# Editing a nanobody against ClpS

The target was the ATP-dependent Clp protease adapter protein ClpS from a Chloroflexota bacterium.

Target sequence: MVESDVRLEVNREEETSVETERELELVVGPATGDRGRVLLHNDDVTTMDFVVFVLRSVFELSGERAEDVMLAAHLRGIAYVATYPLEEAKYRVGQAHALARAEGFPLTLTIEPED

Starting nanobody, numbered sequentially: QVQLVESGGGLVQPGGSLRLSCAASGFTISSYSMGWYRQAPGKQRELVARFFRGGTTAYADSVKGRFTISGDNAKNTVYLQMNSLKPEDTAVYYCNANEMVPMSRGTSDEYWGQGTQVTVSS

Folding the sequences together gives this model.
């Protein structure tokens, strides 16, 4: 994965900005579009059934697609989930993280600008 | 030898209540993510309620506020309390267990019971 340097952000915010709450959550590159691509990261703690549940309930994927995305994250370390308008992506990622932290899971999703 | 055995189904009038039980043997329910699914005639099986290790529960929108999943580790049994039942809740209800393994393992064991019929009819 590349990632170069990039980091941070911005501002915007209505409430606590998601981009400023964690160092690993960054929006790579300038936000020239109004959409964000949501990415799922693999980890050694979050259980498979919980990941599929979050993908279906928070990101509204079908069951088959949620399983495919989870398996892709397992196989490649990272997988594409879906694209939304940027503020909607931030909201959904925040919901997913909140559910995960209530279970004690380190599940991590990030957003990158489309384009 | 793993088994999940559901019980407690039956015929009930709209507005009534039932409590389903799922007795597990061959494994300890505290080590698995336990859930209830249902399948009405001609429809696909759908999630009703699921219990995760850290105490988080998930419910289908159609049953939130009316159904409650719970577990009793001493009896190795999971329950589904169903209140304010509607004809649309008529289905075969299945207990499900998924091994709680990290997504970095890529595979996990899953078990299903044989189901118990719930019929809500006036």
């Amino acid at each position: 994965m590349v990632e170069s340097d990039v980091r941070l952000e911005v501002n915007r915010e209505e409430e606590t900005s998601v981009e400023t709450e964690r160092e690993l959550e960054l929006v790579v590159g300038p936000a020239t579009g109004d959409r964000g691509r949501v990415l799922l990261h693999n980890d050694d703690v979050t259980t498979m059934d919980f990941v599929v549940f979050v993908l279906r309930s928070v990101f509204e994927l079908s069951g088959e697609r949620a399983e495919d995305v989870m398996l892709a994250a397992h196989l490649r370390g990272i997988a594409y989930v879906a694209t939304y308008p940027l503020e909607e992506a931030k909201y959904r990622v925040g919901q997913a993280h909140a559910l995960a932290r209530a279970e004690g899971f380190p599940l991590t999703l990030t957003i990158e600008p489309e384009d | 030898q793993v088994q999940l055995v559901e019980s407690g189904g039956g015929l009930v009038q709209p507005g009534g209540s039932l409590r389903l039980s799922c007795a597990a043997s061959g494994f300890t329910i505290s080590s698995y993510s336990m859930g209830w699914y249902r399948q009405a005639p001609g429809k696909q099986r759908e999630l009703v309620a699921r219990f995760f290790r850290g105490g988080t529960t998930a419910y289908a929108d159609s049953v939130k506020g009316r159904f409650t999943i719970s577990g009793d580790n001493a009896k190795n049994t999971v329950y589904l309390q169903m209140n304010s039942l509607k004809p649309e809740d008529t289905a075969v209800y299945y207990c499900n267990a998924n091994e709680m393994v990290p997504m970095s393992r890529g595979t996990s064991d899953e078990y299903w019971g044989q189901g118990t019929q719930v019929t809500v009819s006036s």

All structures and binding outcomes here were predicted, and none was tested by experiment.

## CDR3 and the surface around target D49

The first mutant was M103→Q + R105→H. Binder M103 lay among target L40, N42, M48, V51 and M70, its backbone hydrogen-bonded to T46 and H74, while binder R105 grazed H74. The mutant ranked worse than the start. It could not be placed reliably, but a polar amide probably suited this largely hydrophobic pocket poorly.

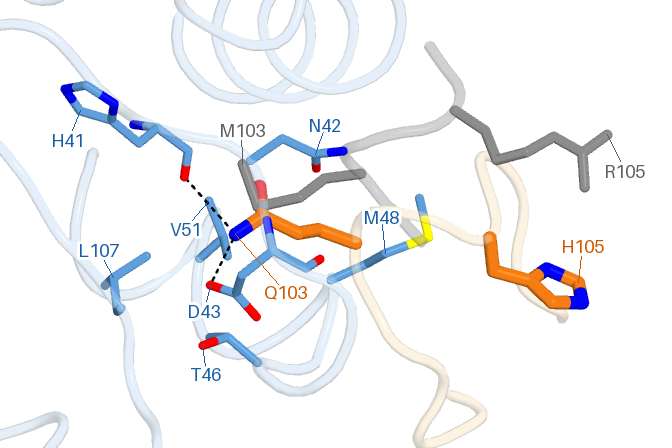
M103→Q + R105→H near target N42, T46, M48 and V51, with old side chains gray, new ones orange and target residues blue. Dashes in these pictures mark polar contacts in a single prediction; only those that persist from model to model count as bonds in the text.

In G54→L + S108→E, the glycine backbone had bonded to target E103, and the serine had brushed target M48. Predicted binding was essentially unchanged, and the start remained the current lead. Leucine kept the bond and leaned on E103, while glutamate met M48 but approached target D49. Repulsion between these acids may have offset the added packing.

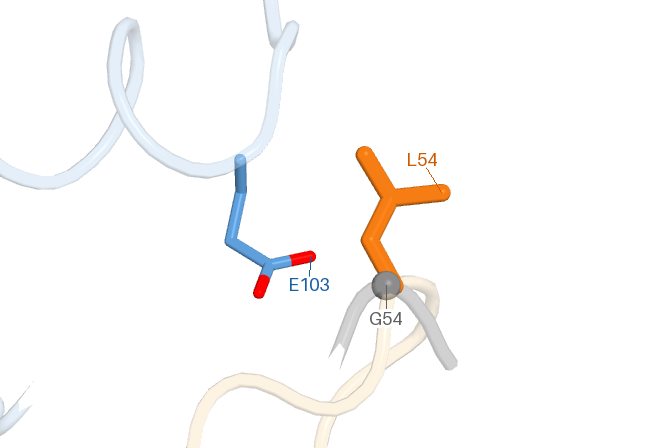
G54→L beside target E103, with the old binder laid onto the new pose.

Y59→F + S108→K altered the same serine and a tyrosine with no persistent target contact. Predicted binding improved, and this mutant became the current lead. Binder F59 still lacked a stable partner, whereas K108 rested against target M48. Lysine plausibly supplied a long aliphatic stem and a charge suited to nearby target D49, although neither edit was tested alone.

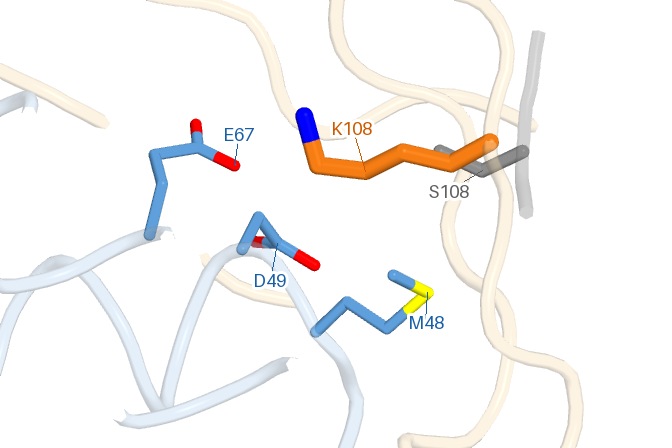
S108→K with target M48, D49 and E67.

Next came P102→S + M103→W. The proline had contacted target D44 and V45, and the methionine side chain had met N42, V51 and M70. This pair ranked far worse than the current lead. Tryptophan reached more of the pocket, including target L40, H41 and L107, but the new serine made only glancing contacts, and binder S104 lost its bonds to target D43 and D44. A bulky ring or the loss of proline's rigidity may have distorted the loop.

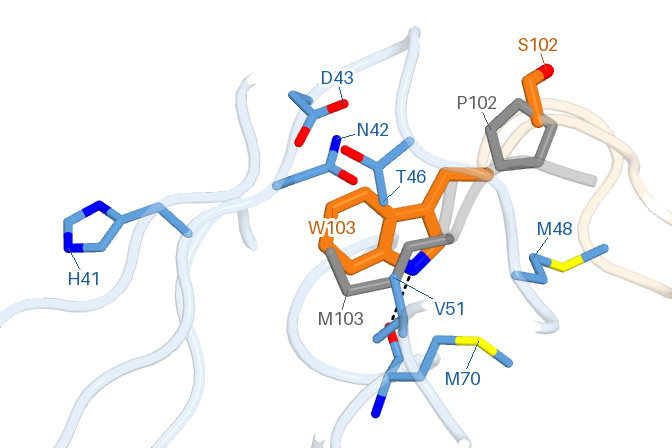
P102→S + M103→W near target N42, D43, V51 and M70, with the old binder laid onto the new pose.

S33→G + E99→D changed a serine that hydrogen-bonded to target D49 and a glutamate that skimmed it. Predicted binding was reduced. Glycine retained only faint contact, and aspartate had no lasting partner. Losing the serine hydroxyl may have outweighed the gains elsewhere, a salt bridge from binder R50 to D49 and a backbone bond from binder S104 to target N42.

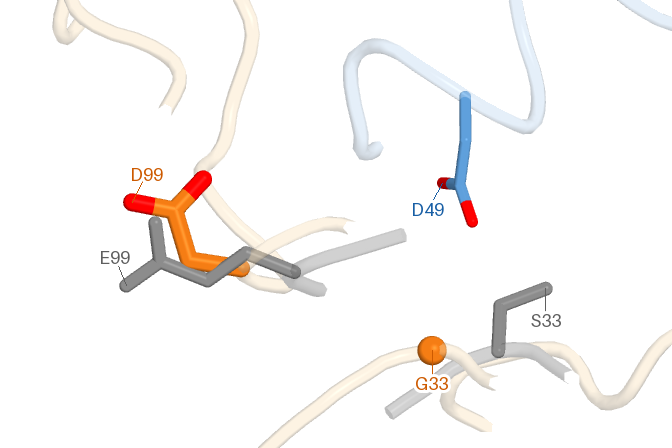
S33→G + E99→D with target D49.

## CDR2 and the helix bearing target E103

Before T56→V + R105→N, the threonine had touched target E103 and bonded to it through both backbone and side chain, while the arginine had grazed target H74. The mutant ranked better and became the current lead. Valine kept the backbone bond and nestled against target A102 and E103, and the backbones of binder R53 and G55 also bonded to E103. Asparagine only brushed target M48 and H74. Exchanging hydroxyl for methyl may have let CDR2 cup the glutamate with its backbone, though the edits were not separated.

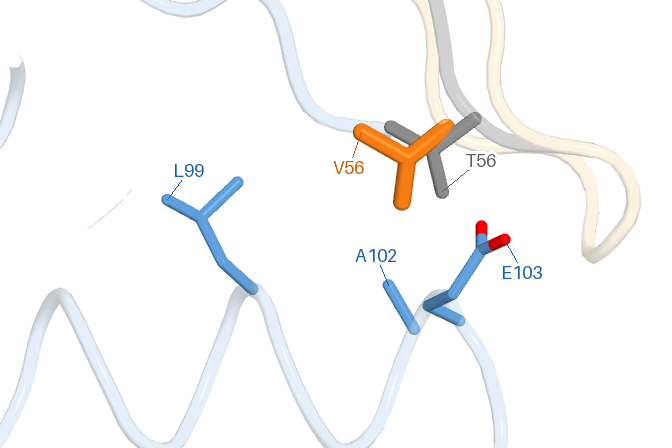
T56→V with target L99, A102 and E103, the old binder laid onto the new pose.

G54→T + N98→G replaced one of the glycines bonded to target E103 and an asparagine lying against target D49. Predicted binding was greatly reduced, and no dependable pose emerged. Leucine had been tolerated at binder position 54, so threonine's branching near the backbone or the missing asparagine seemed likelier causes than size alone.

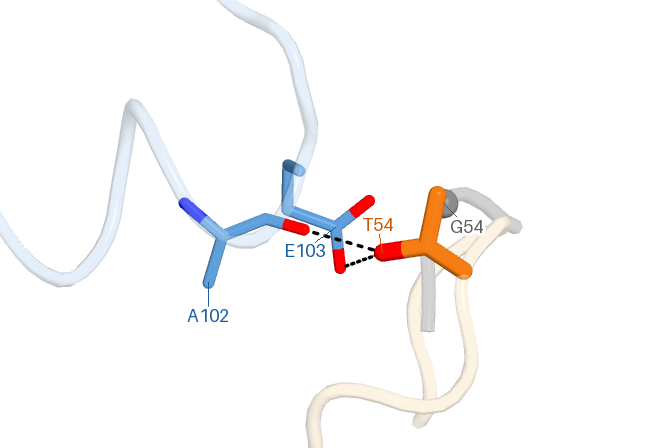
G54→T beside target A102 and E103.

V56→N + F59→R removed the valine on target A102 and E103, and a phenylalanine that now lightly met target V6, R7 and E9. It ranked worse. Asparagine bonded to the A102 backbone and E103, while arginine found no steady partner. Binder R53 gained contact with target F105, but it and G55 lost their backbone bonds to E103, suggesting that the new polar bonds were a poor exchange.

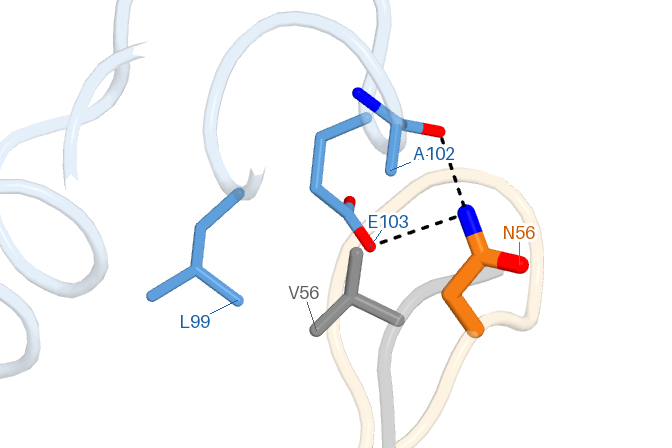
V56→N with target L99, A102 and E103.

## The CDR3 flanks and the target's N-terminal segment

In V101→L + P102→V, the original valine had lain against target M48, paired backbone to backbone, and the proline had touched target D44. The result ranked far worse. No trustworthy pose was available to explain it, but altered bulk and flexibility might have disturbed the stretch presenting binder M103.

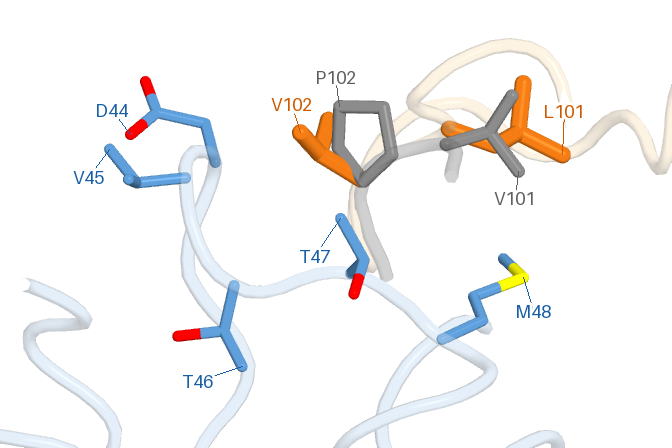
V101→L + P102→V along target D44 to M48.

F59→I + G106→P concerned marginal contacts, those of phenylalanine with target V6, R7 and E9, and of glycine with target M48, L71 and H74. Predicted binding was sharply reduced. Isoleucine formed a backbone bond with target R7, and proline pressed against M48 and H74. Among other shifts, binder F52 lost target E103 and binder V56 lost its packing on target A102, so peripheral gains may have come at the expense of CDR2's fit.

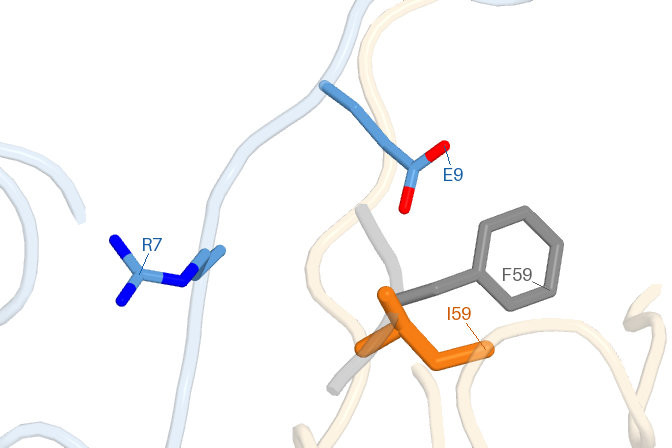
F59→I beside target R7 and E9.

N98→Y + K108→Q replaced residues that both contacted target D49, the lysine also touching target M48. This mutant ranked far below the current lead. Tyrosine still met D49, and glutamine kept M48 while bonding to the D49 backbone. The contacts did not explain the drop, though lost positive charge or aromatic crowding could have contributed.

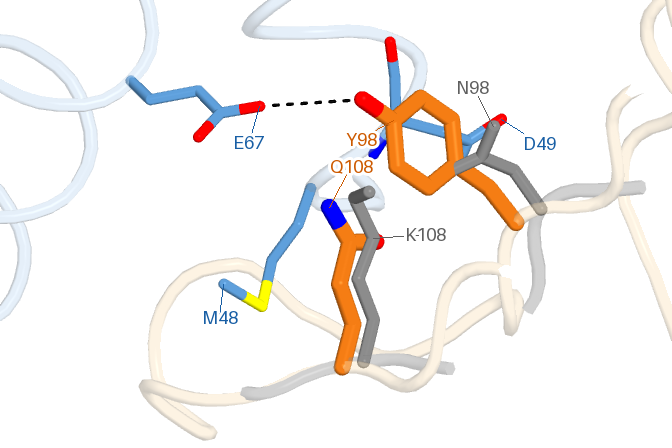
N98→Y + K108→Q with target M48, D49 and E67.

G54→N + G106→F added side chains to the glycine bonded to target E103 and the one skimming target M48, L71 and H74. A large reduction in predicted binding followed, and the binder's placement was uncertain. As with proline earlier, binder position 106 may have needed glycine's small size or flexibility.

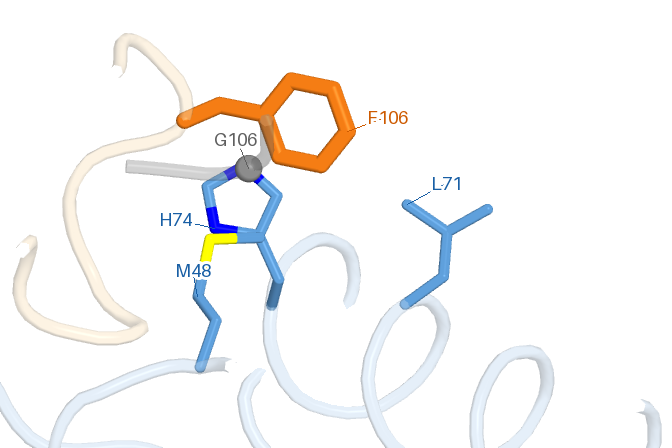
G106→F near target M48, L71 and H74.

## The CDR2 and CDR3 turns

In G55→K + V56→N, both original backbones had bonded to target E103, with valine also resting on target A102. Predicted binding was reduced. Both new residues bonded to target N11, and asparagine also bonded to A102 and E103. Binder position 55 lost E103 and binder F52 lost target D49, suggesting an unfavorable shift of the loop.

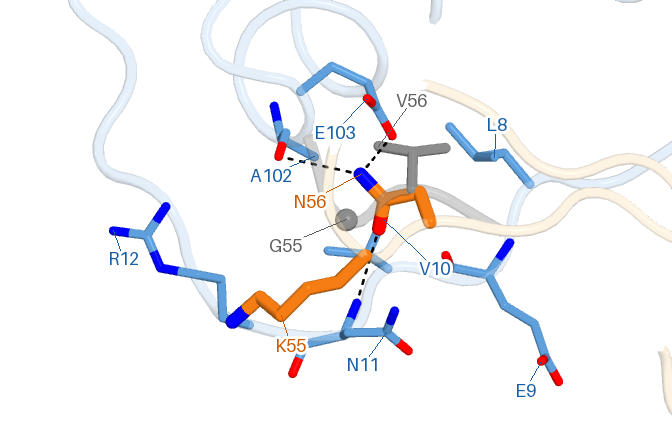
G55→K + V56→N near target N11, A102 and E103.

V56→T + F59→Y restored the starting residues where valine met target A102 and E103 and phenylalanine grazed the target's N-terminal segment. The reversion ranked far worse. Threonine regained its side-chain bond to E103 but packed against target V10 instead, binder G55 lost its E103 bond, and tyrosine remained peripheral. This supported a nonpolar residue at binder position 56, without excluding a role for F59.

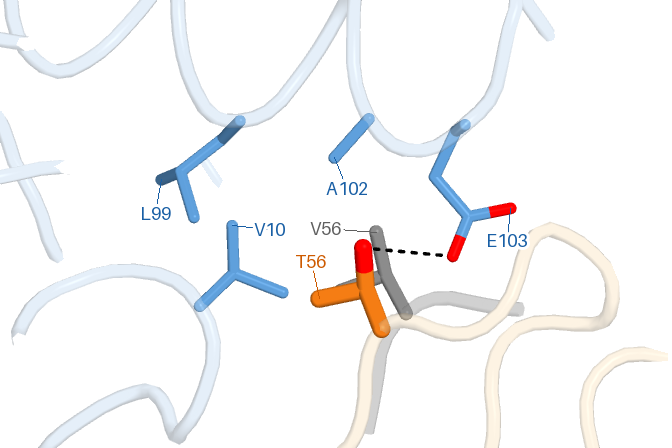
V56→T with target V10, L99, A102 and E103.

V101→F + P102→E exchanged the valine on target M48 and the proline on target D44. Predicted binding was much reduced, with no reliable pose. Glutamate may have been repelled by D44, but loss of proline's constraint was common to every edit at binder position 102.

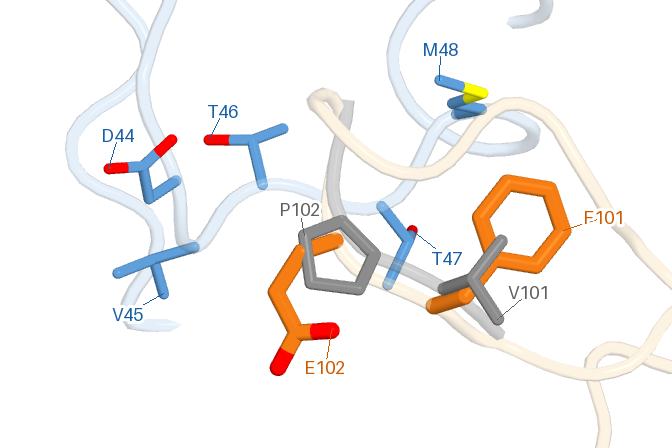
V101→F + P102→E along target D44 to M48.

V56→N + T107→I changed the valine on target A102 and E103 and a threonine just reaching target M48. It ranked far worse and could not be positioned with confidence. The cause remained unclear, although every mutant carrying N56 had ranked below the current lead.

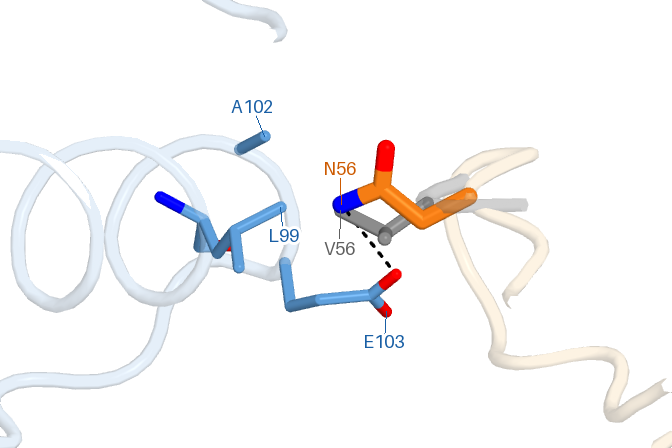
V56→N beside target L99, A102 and E103.

## The whole interface

The best design carried Y59→F + S108→K and T56→V + R105→N. It ranked far better than the start, and its interface was predicted with moderate confidence.

Final sequence: QVQLVESGGGLVQPGGSLRLSCAASGFTISSYSMGWYRQAPGKQRELVARFFRGGVTAFADSVKGRFTISGDNAKNTVYLQMNSLKPEDTAVYYCNANEMVPMSNGTKDEYWGQGTQVTVSS

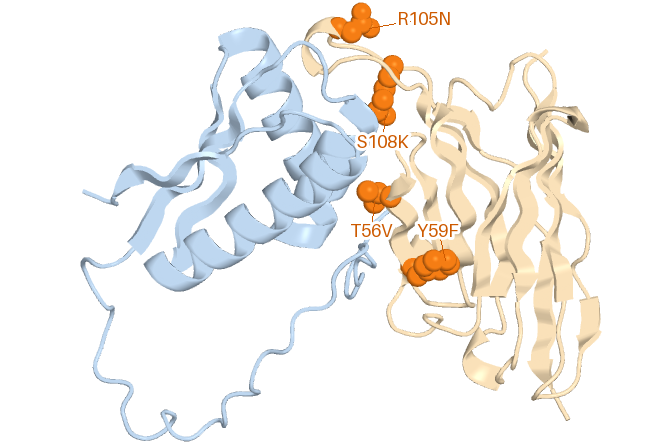
The final complex, with the target pale blue, the binder pale orange and side chains differing from the start as orange spheres.

Because edits came in pairs, preferences at single positions remained inferences. In CDR3, the predictions favored V101 and P102 leading into a flexible, hydrophobic M103 against target V51 and M70, followed by S104 bonding to target D44 and a glycine at 106. Around the acidic target D49, they favored the binder's S33 hydroxyl, a compact N98 and a long, positive K108. In CDR2, they favored an aromatic F52 against target F50 and F53, and a small nonpolar V56 in a turn whose backbone held target E103.

The predictions disfavored glutamine or tryptophan at binder position 103, polar side chains at 56, and replacement of N98, V101, P102 or G106. Added contacts did not improve predicted binding when they came with a weaker hold by either loop.